Scientist: The target is the group-specific protein from Bacillus: MGSLFDVIADIILFYPRNDMKLKHHIAKLSELEWFRNLHEDPKYTSLIWSNRKFKKFILSSTNMETLIKSEKKQKEFVHLVQDEYKKRR

The starting design is a 90-residue minibinder: SFPPMLRAAMNGEYTQAEKRQLERDIRTLRRRVARLKRRHATVAAAAKAEKDPEEGDRLDAELSTLRHQIVGTATQALELMITLIVAEAQ

Backbone model:
């Protein structure tokens, strides 16, 4: 019985909550053509999914809603992703 | 597959040899979870200390992979443990 609790604890402690939330937020943003175009470009796909700065930004529901609503913020986000790619070449 | 296994256990369809095999499989899965947790701890320490943004991103991706592997392997162990408990109750 103690070993059952250990296994359940491991599932809870290591559950990939942020990975699932990121997937949901990216799916929501991908309803927008500008985000689909950015996300489907192989240069930028890995940055959106893996880069600490962009992941943290997208995980915030407030920031996601801002990207949905604000053309200015959309343009800023695109430039930030493109600039990060240039730095890493 | 867990639903068919659980149903077979409920119907008393597990032999003693099959119950012994479940026990061995559970031990194997739990040992794998322990190894993955040790690797996760090592990579987590490295990720915390890493100054290079690109290497930090790579280490974070490995942590994500390890979390999925731990949860998947532990879930498999849990399913077998529940199956064995039910099989032994029959």

Where do they meet?

Colleague: The structures and effects we discuss are a model's predictions, and real binding may differ. The binder's second and third helices cover a hydrophobic strip formed by target L4, V7, I8, I11 and F14, bordered by the acids D6 and D10. The third helix also passes target P16 and D19, and its beginning meets a polar patch of target S50, N51, R52 and R88.

Scientist: Take each step as a change to the running best binder. Does H68->Q reduce its affinity for the target?

Colleague: No, predicted affinity stays about level. On the third helix, histidine rests against target P16 and D19, whereas glutamine only grazes D19. The histidine's contacts seem to contribute little, and the starting design stays.

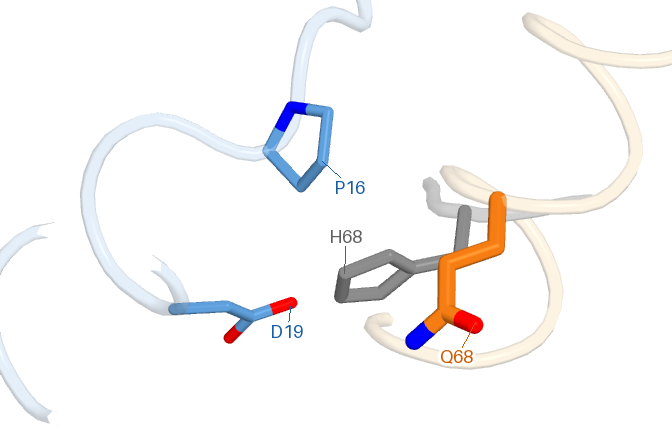
H68->Q beside target P16 and D19, with the old side chain gray, the new one orange and target residues blue. Here and below, any dashes link polar atoms that lie close in one sampled model; the text follows the consensus of the predictions, so the two can differ.

Scientist: Give a verdict on H68->F: tighter, looser, or the same?

Colleague: Tighter, the model predicts. Phenylalanine keeps the contacts with target P16 and D19 and also reaches M20. A nonpolar ring probably suits proline and methionine better than histidine or glutamine does. F68 joins the running best.

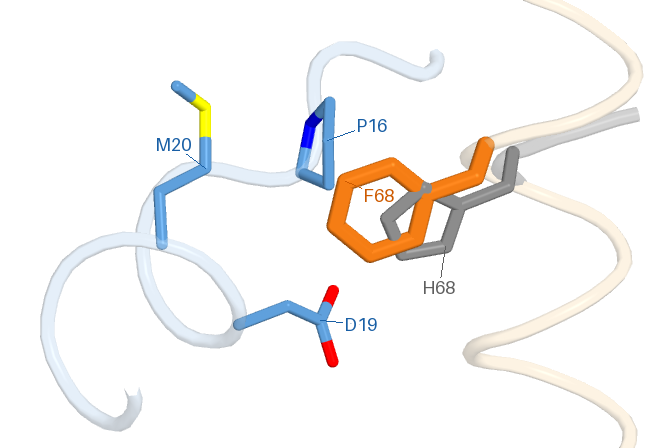
H68->F with target P16, D19 and M20.

Scientist: What happens to binding if we go with V71->F?

Colleague: It is expected to stay roughly unchanged. Valine, a turn further along, nestles against target I11, F14 and Y15. Phenylalanine adds P16, but binder L78 loses target L4, so gain and loss may cancel. V71 stays.

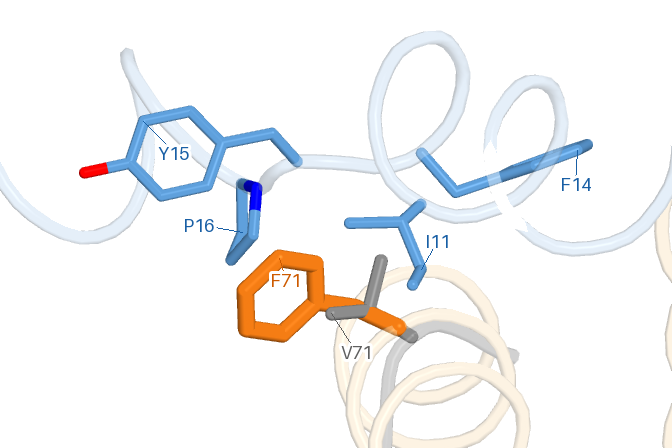
V71->F with target I11, F14, Y15 and P16.

Scientist: Can you tell me how binding shifts, if at all, with R30->F?

Colleague: It hardly shifts in the prediction. This second-helix arginine touches target S3 and V7 and forms a salt bridge with D6. Phenylalanine keeps only V7, which binder M81 stops touching. The bridge appears dispensable, though R30 is retained.

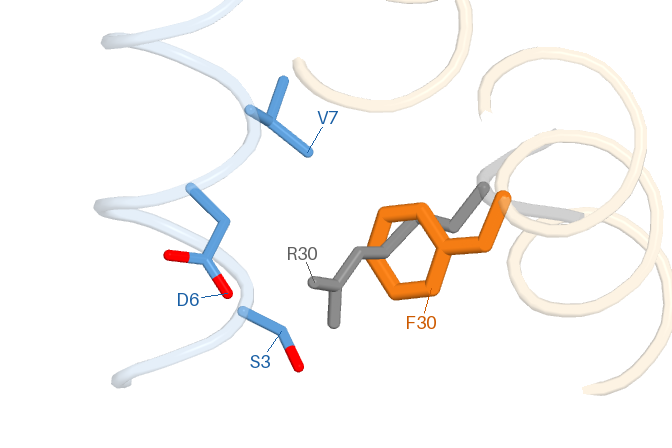
R30->F with target S3, D6 and V7.

Scientist: Does D57->L reduce affinity?

Colleague: Yes, predicted affinity falls. Early in the third helix, aspartate lies against target S50 and N51, hydrogen-bonds to N51 and pairs with R88. Leucine keeps only S50, while binder E54 and D60 lose their packing against target R88 and R52, respectively. This polar, positively charged patch likely prefers an acid, so D57 stays.

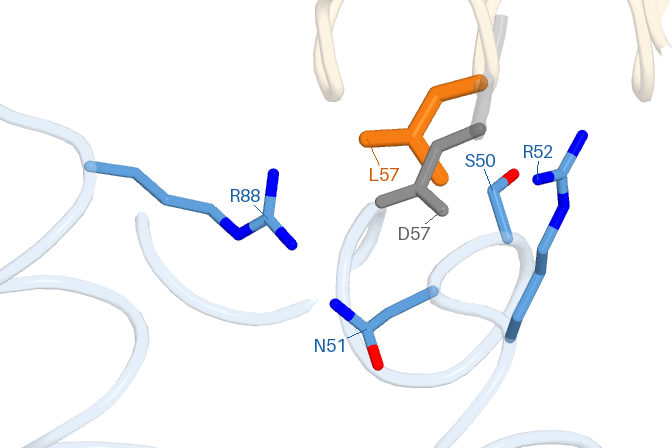
D57->L with target S50, N51, R52 and R88.

Scientist: Your verdict on I70->Y: tighter, looser, or the same?

Colleague: Looser, as modelled. This third-helix isoleucine leans on target F14. Tyrosine keeps that contact and hydrogen-bonds to target D10, but binder R30 loses its bridge to target D6, and binder K37 and V71 lose packing against target D10 and I11, respectively. The bulky ring may unsettle more than its hydrogen bond repays. I70 stays.

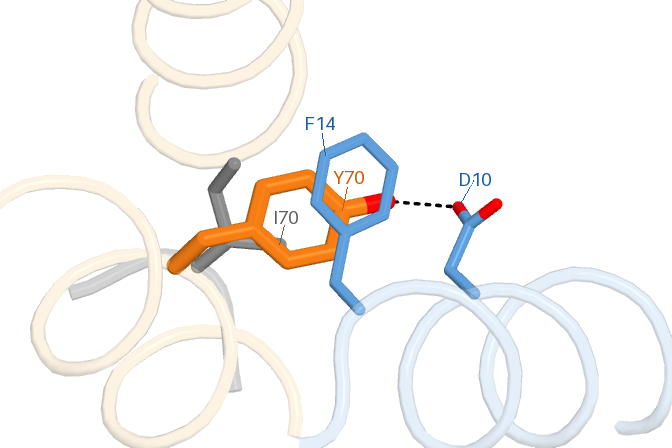
I70->Y with target D10 and F14.

Scientist: What happens with P53->G and Q76->E together?

Colleague: Predicted binding improves. The loop proline only brushes target R88, whereas glycine hydrogen-bonds to it through the backbone. Binder E50 gains a backbone hydrogen bond to target R52, though binder E54 loses its packing against R88. Position 76, on the third helix, has no lasting target contact either way. A more flexible loop may settle better, but neither substitution is tested alone. Both enter the running best.

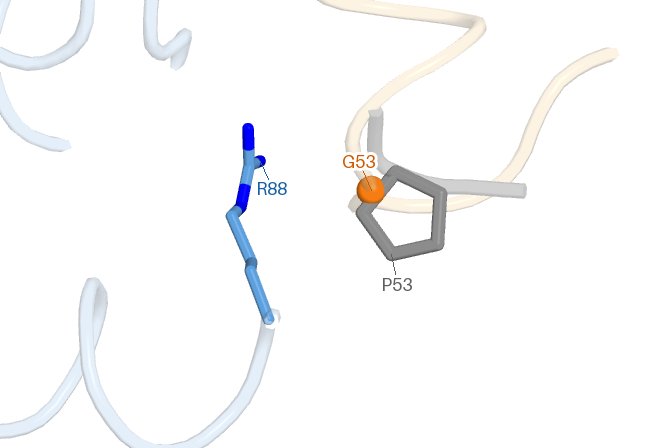
P53->G with target R88.

Scientist: How does binding shift, if at all, with L78->V?

Colleague: No real shift is predicted. Leucine, late in the third helix, covers target L4, I8 and I11. Valine trades I11 for V7, and binder R30 loses its bridge to target D6. The strip seems to accept a smaller hydrophobic group, but L78 stays.

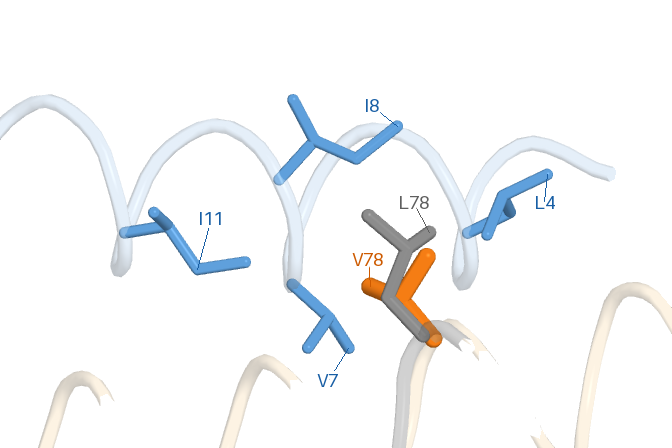
L78->V with target L4, V7, I8 and I11.

Scientist: Does L78->Y reduce affinity?

Colleague: No, computed affinity is much as before. Tyrosine keeps target L4 and I8 and gives up I11, while binder I82 comes against target L4. The packing apparently rearranges without net benefit, so leucine remains.

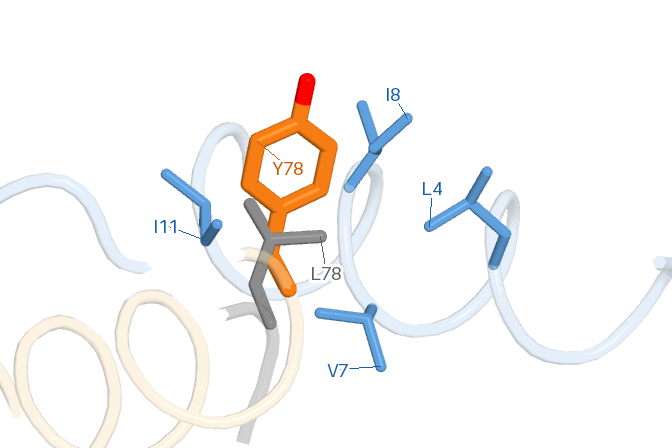
L78->Y with target L4, V7, I8 and I11.

Scientist: Tighter, looser, or the same for E54->L with R67->Y?

Colleague: About the same, by prediction. Both are on the third helix. Leucine settles against target R88, which glutamate only skims. Tyrosine exchanges arginine's salt bridge to target D19 for contact with F14 and P16. Binder D60 also loses its bridge to target K55, and binder V71 loses target Y15. New packing may just offset the losses. Neither is kept.

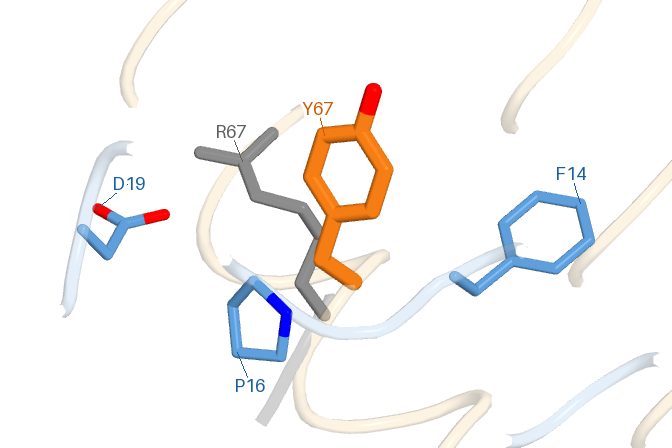
R67->Y with target F14, P16 and D19.

Scientist: What happens if we go with A61->E and T75->V?

Colleague: Very little happens to modelled binding. On the third helix, alanine scarcely reaches target S50, and threonine scarcely reaches target I11. Glutamate now hydrogen-bonds to S50 and valine sits against I11. These contacts don't explain the lack of gain, and the pair is left out.

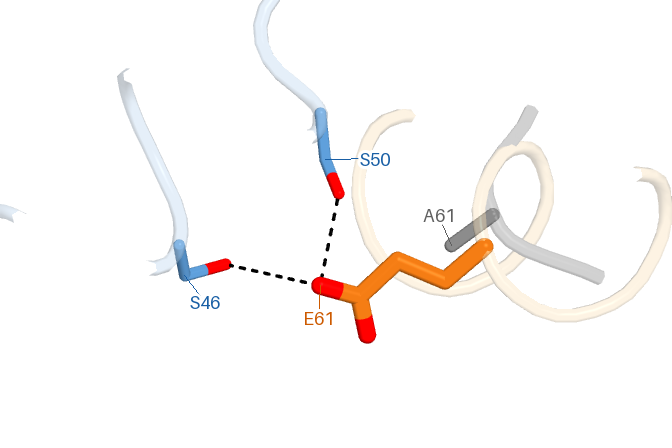
A61->E with target S46 and S50.

Scientist: Could you say how binding shifts, if at all, with K37->R plus L78->Y?

Colleague: It holds about steady in the model. On the second helix, arginine preserves lysine's salt bridge to target D10 and contact with F14, though not its packing against D10. Tyrosine again drops target I11 as binder I82 gains target L4, and binder V71 loses target Y15. Since L78->Y alone changes little, arginine seems an adequate stand-in. Neither is adopted.

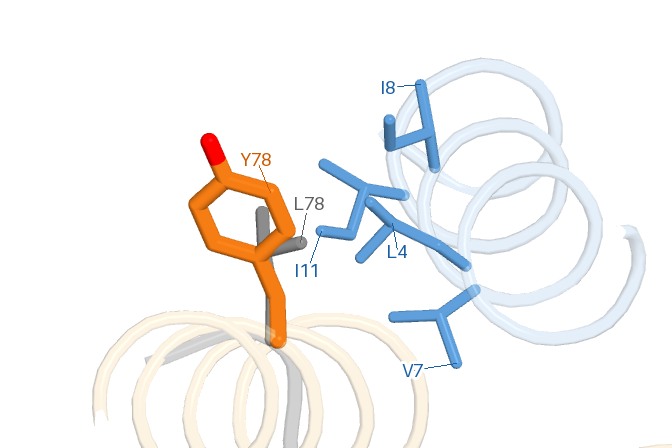
L78->Y with target L4, V7, I8 and I11.

Scientist: Does R30->L reduce affinity?

Colleague: No, expected affinity is about the same. Leucine gives up target S3 and the bridge to D6, and only brushes V7. As with phenylalanine, this suggests that arginine's contacts here carry little weight. R30 stays.

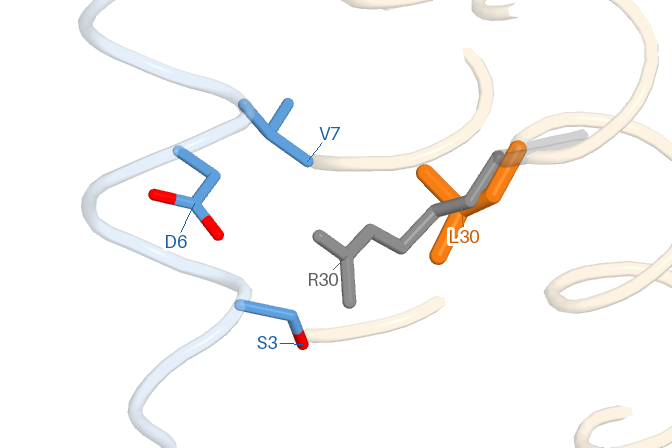
R30->L with target S3, D6 and V7.

Scientist: Give a verdict on K37->P with S64->E.

Colleague: Far looser, the model predicts. In the running best, lysine bridges to target D10 and touches F14, while the third-helix serine hydrogen-bonds to target D19. The variant cannot be placed reliably on the target, so its contacts are unknown. Proline may disrupt the second helix and glutamate may repel D19, but their effects can't be separated. Both are discarded.

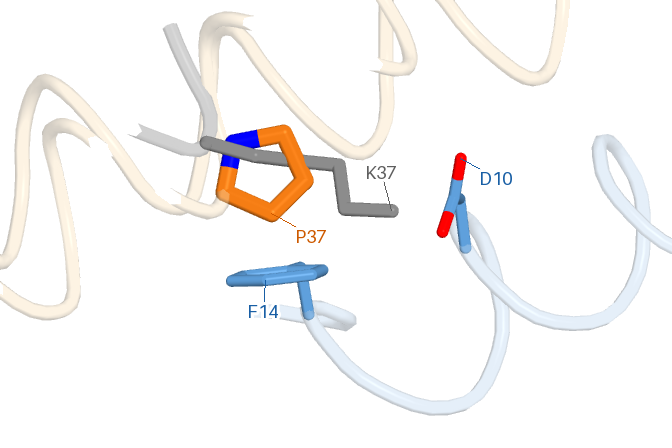
K37->P, with the variant laid onto the earlier design's pose beside target D10 and F14.

Scientist: What happens to binding with D57->E?

Colleague: It is predicted to improve. In the running best, aspartate touches target S50 and N51 and pairs with R88, but no longer hydrogen-bonds to N51. Glutamate keeps those contacts and restores that bond. Binder D52 gains a salt bridge to target R52, while binder D60 loses its packing there. The same charge on a longer side chain probably fits the patch better. E57 joins the running best.

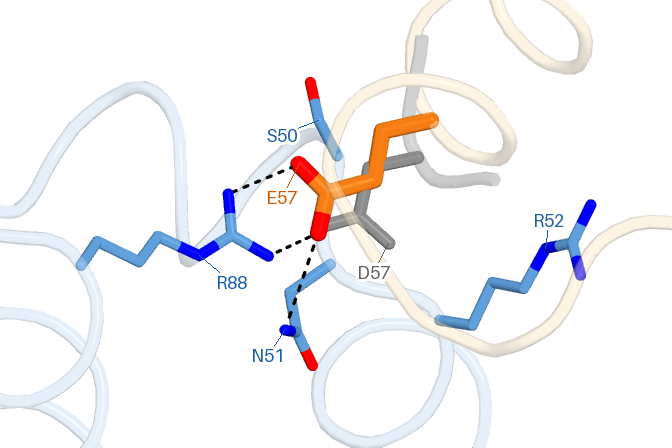
D57->E with target S50, N51, R52 and R88.

Scientist: How does binding shift, if at all, with V71->L and L78->M?

Colleague: The computed binding barely moves. Position 71 leaves target I11 and F14, keeps Y15 and gains P16. Position 78 keeps target I11 but loses L4 and I8. The contacts don't show why those losses cost so little. V71 and L78 stay.

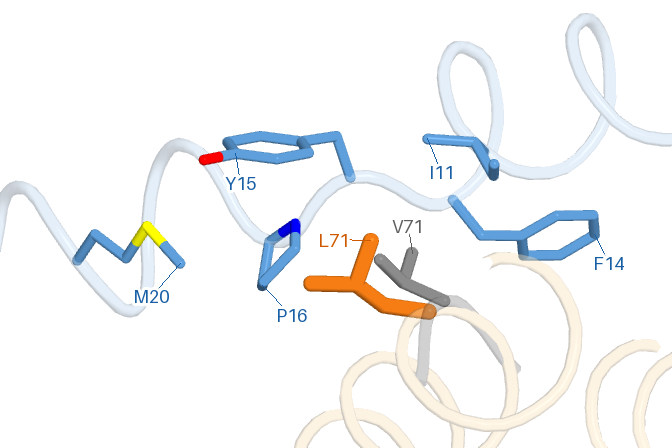
V71->L with target I11, F14, Y15, P16 and M20.

Scientist: Does E57->Q with V71->I reduce affinity?

Colleague: Yes, modelled affinity drops. Glutamine keeps target S50 but loses N51 and the bridge to R88. Isoleucine trades target I11 for P16. Binder D52 swaps its salt bridge with target R52 for hydrogen bonds to target N51 and the R52 backbone. Lost charge is a plausible cause, given D57->L and the tolerance at 71, but this step doesn't isolate it. Neither is kept.

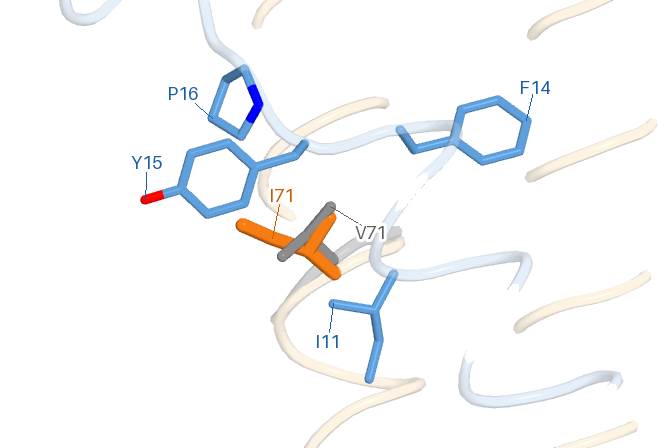
V71->I with target I11, F14, Y15 and P16.

Scientist: And R7->I: tighter, looser, or the same?

Colleague: Essentially the same in the prediction. Neither side chain at this first-helix position makes lasting contact with the target, which likely explains it. Binder R7 stays.

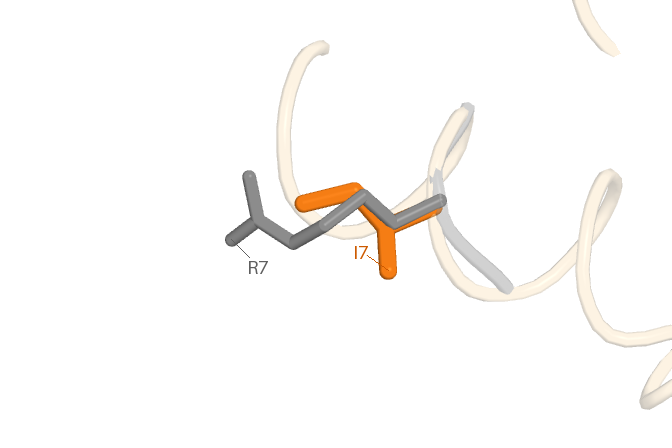
R7->I, with no target residue close enough to be drawn.

Scientist: What happens if we go with I70->L?

Colleague: Predicted binding is roughly unchanged. Leucine meets target F14 as isoleucine does. Being the same size, it presumably avoids the disturbance seen with tyrosine. I70 remains.

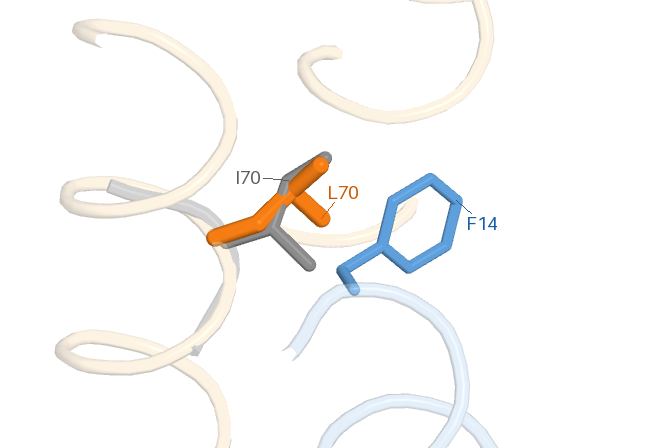
I70->L with target F14.

Scientist: Which design comes out best overall?

Colleague: The one carrying P53->G, D57->E, H68->F and Q76->E. It is predicted to bind far better than the start, with a confidently modelled interface. Its sequence is: SFPPMLRAAMNGEYTQAEKRQLERDIRTLRRRVARLKRRHATVAAAAKAEKDGEEGERLDAELSTLRFQIVGTATEALELMITLIVAEAQ

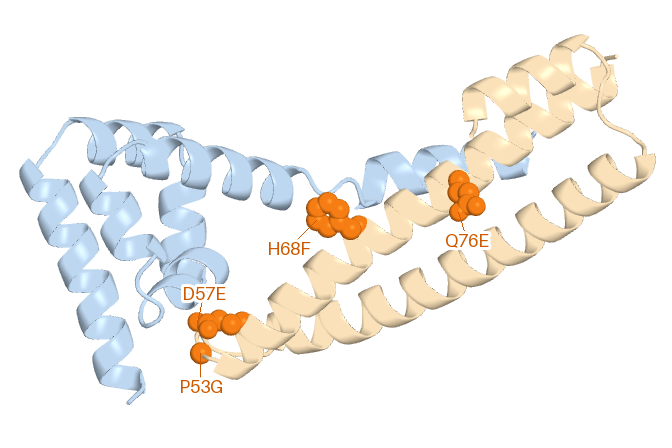
The whole final complex, with the target pale blue, the binder pale orange and side chains that differ from the start as orange spheres.

Scientist: So what does this target want from a binder?

Colleague: The predictions favor nonpolar coverage of the strip and acidic side chains at the polar patch. The clearest preferences are phenylalanine at binder 68, beside target P16 and D19, and glutamate at binder 57, reaching target N51 and R88. Binder D52 and D60 pair with target R52, and D60 also with target K55. Binder G53 and E76 are favored as a pair.

Along the strip, binder I70, V71, A74, L78 and M81 supply the hydrophobic surface. Position 70 suits a medium aliphatic side chain, while 71 and 78 accept several sizes without gain. The favored design meets target D10 with a positive charge at binder 37, and target D19 with binder S64 and R67. Binder 30 is permissive.

The predictions argue against removing the charge at binder 57, placing tyrosine at 70, or combining proline at 37 with glutamate at 64. They also give no reason to value an added contact for its own sake, especially when neighboring contacts give way.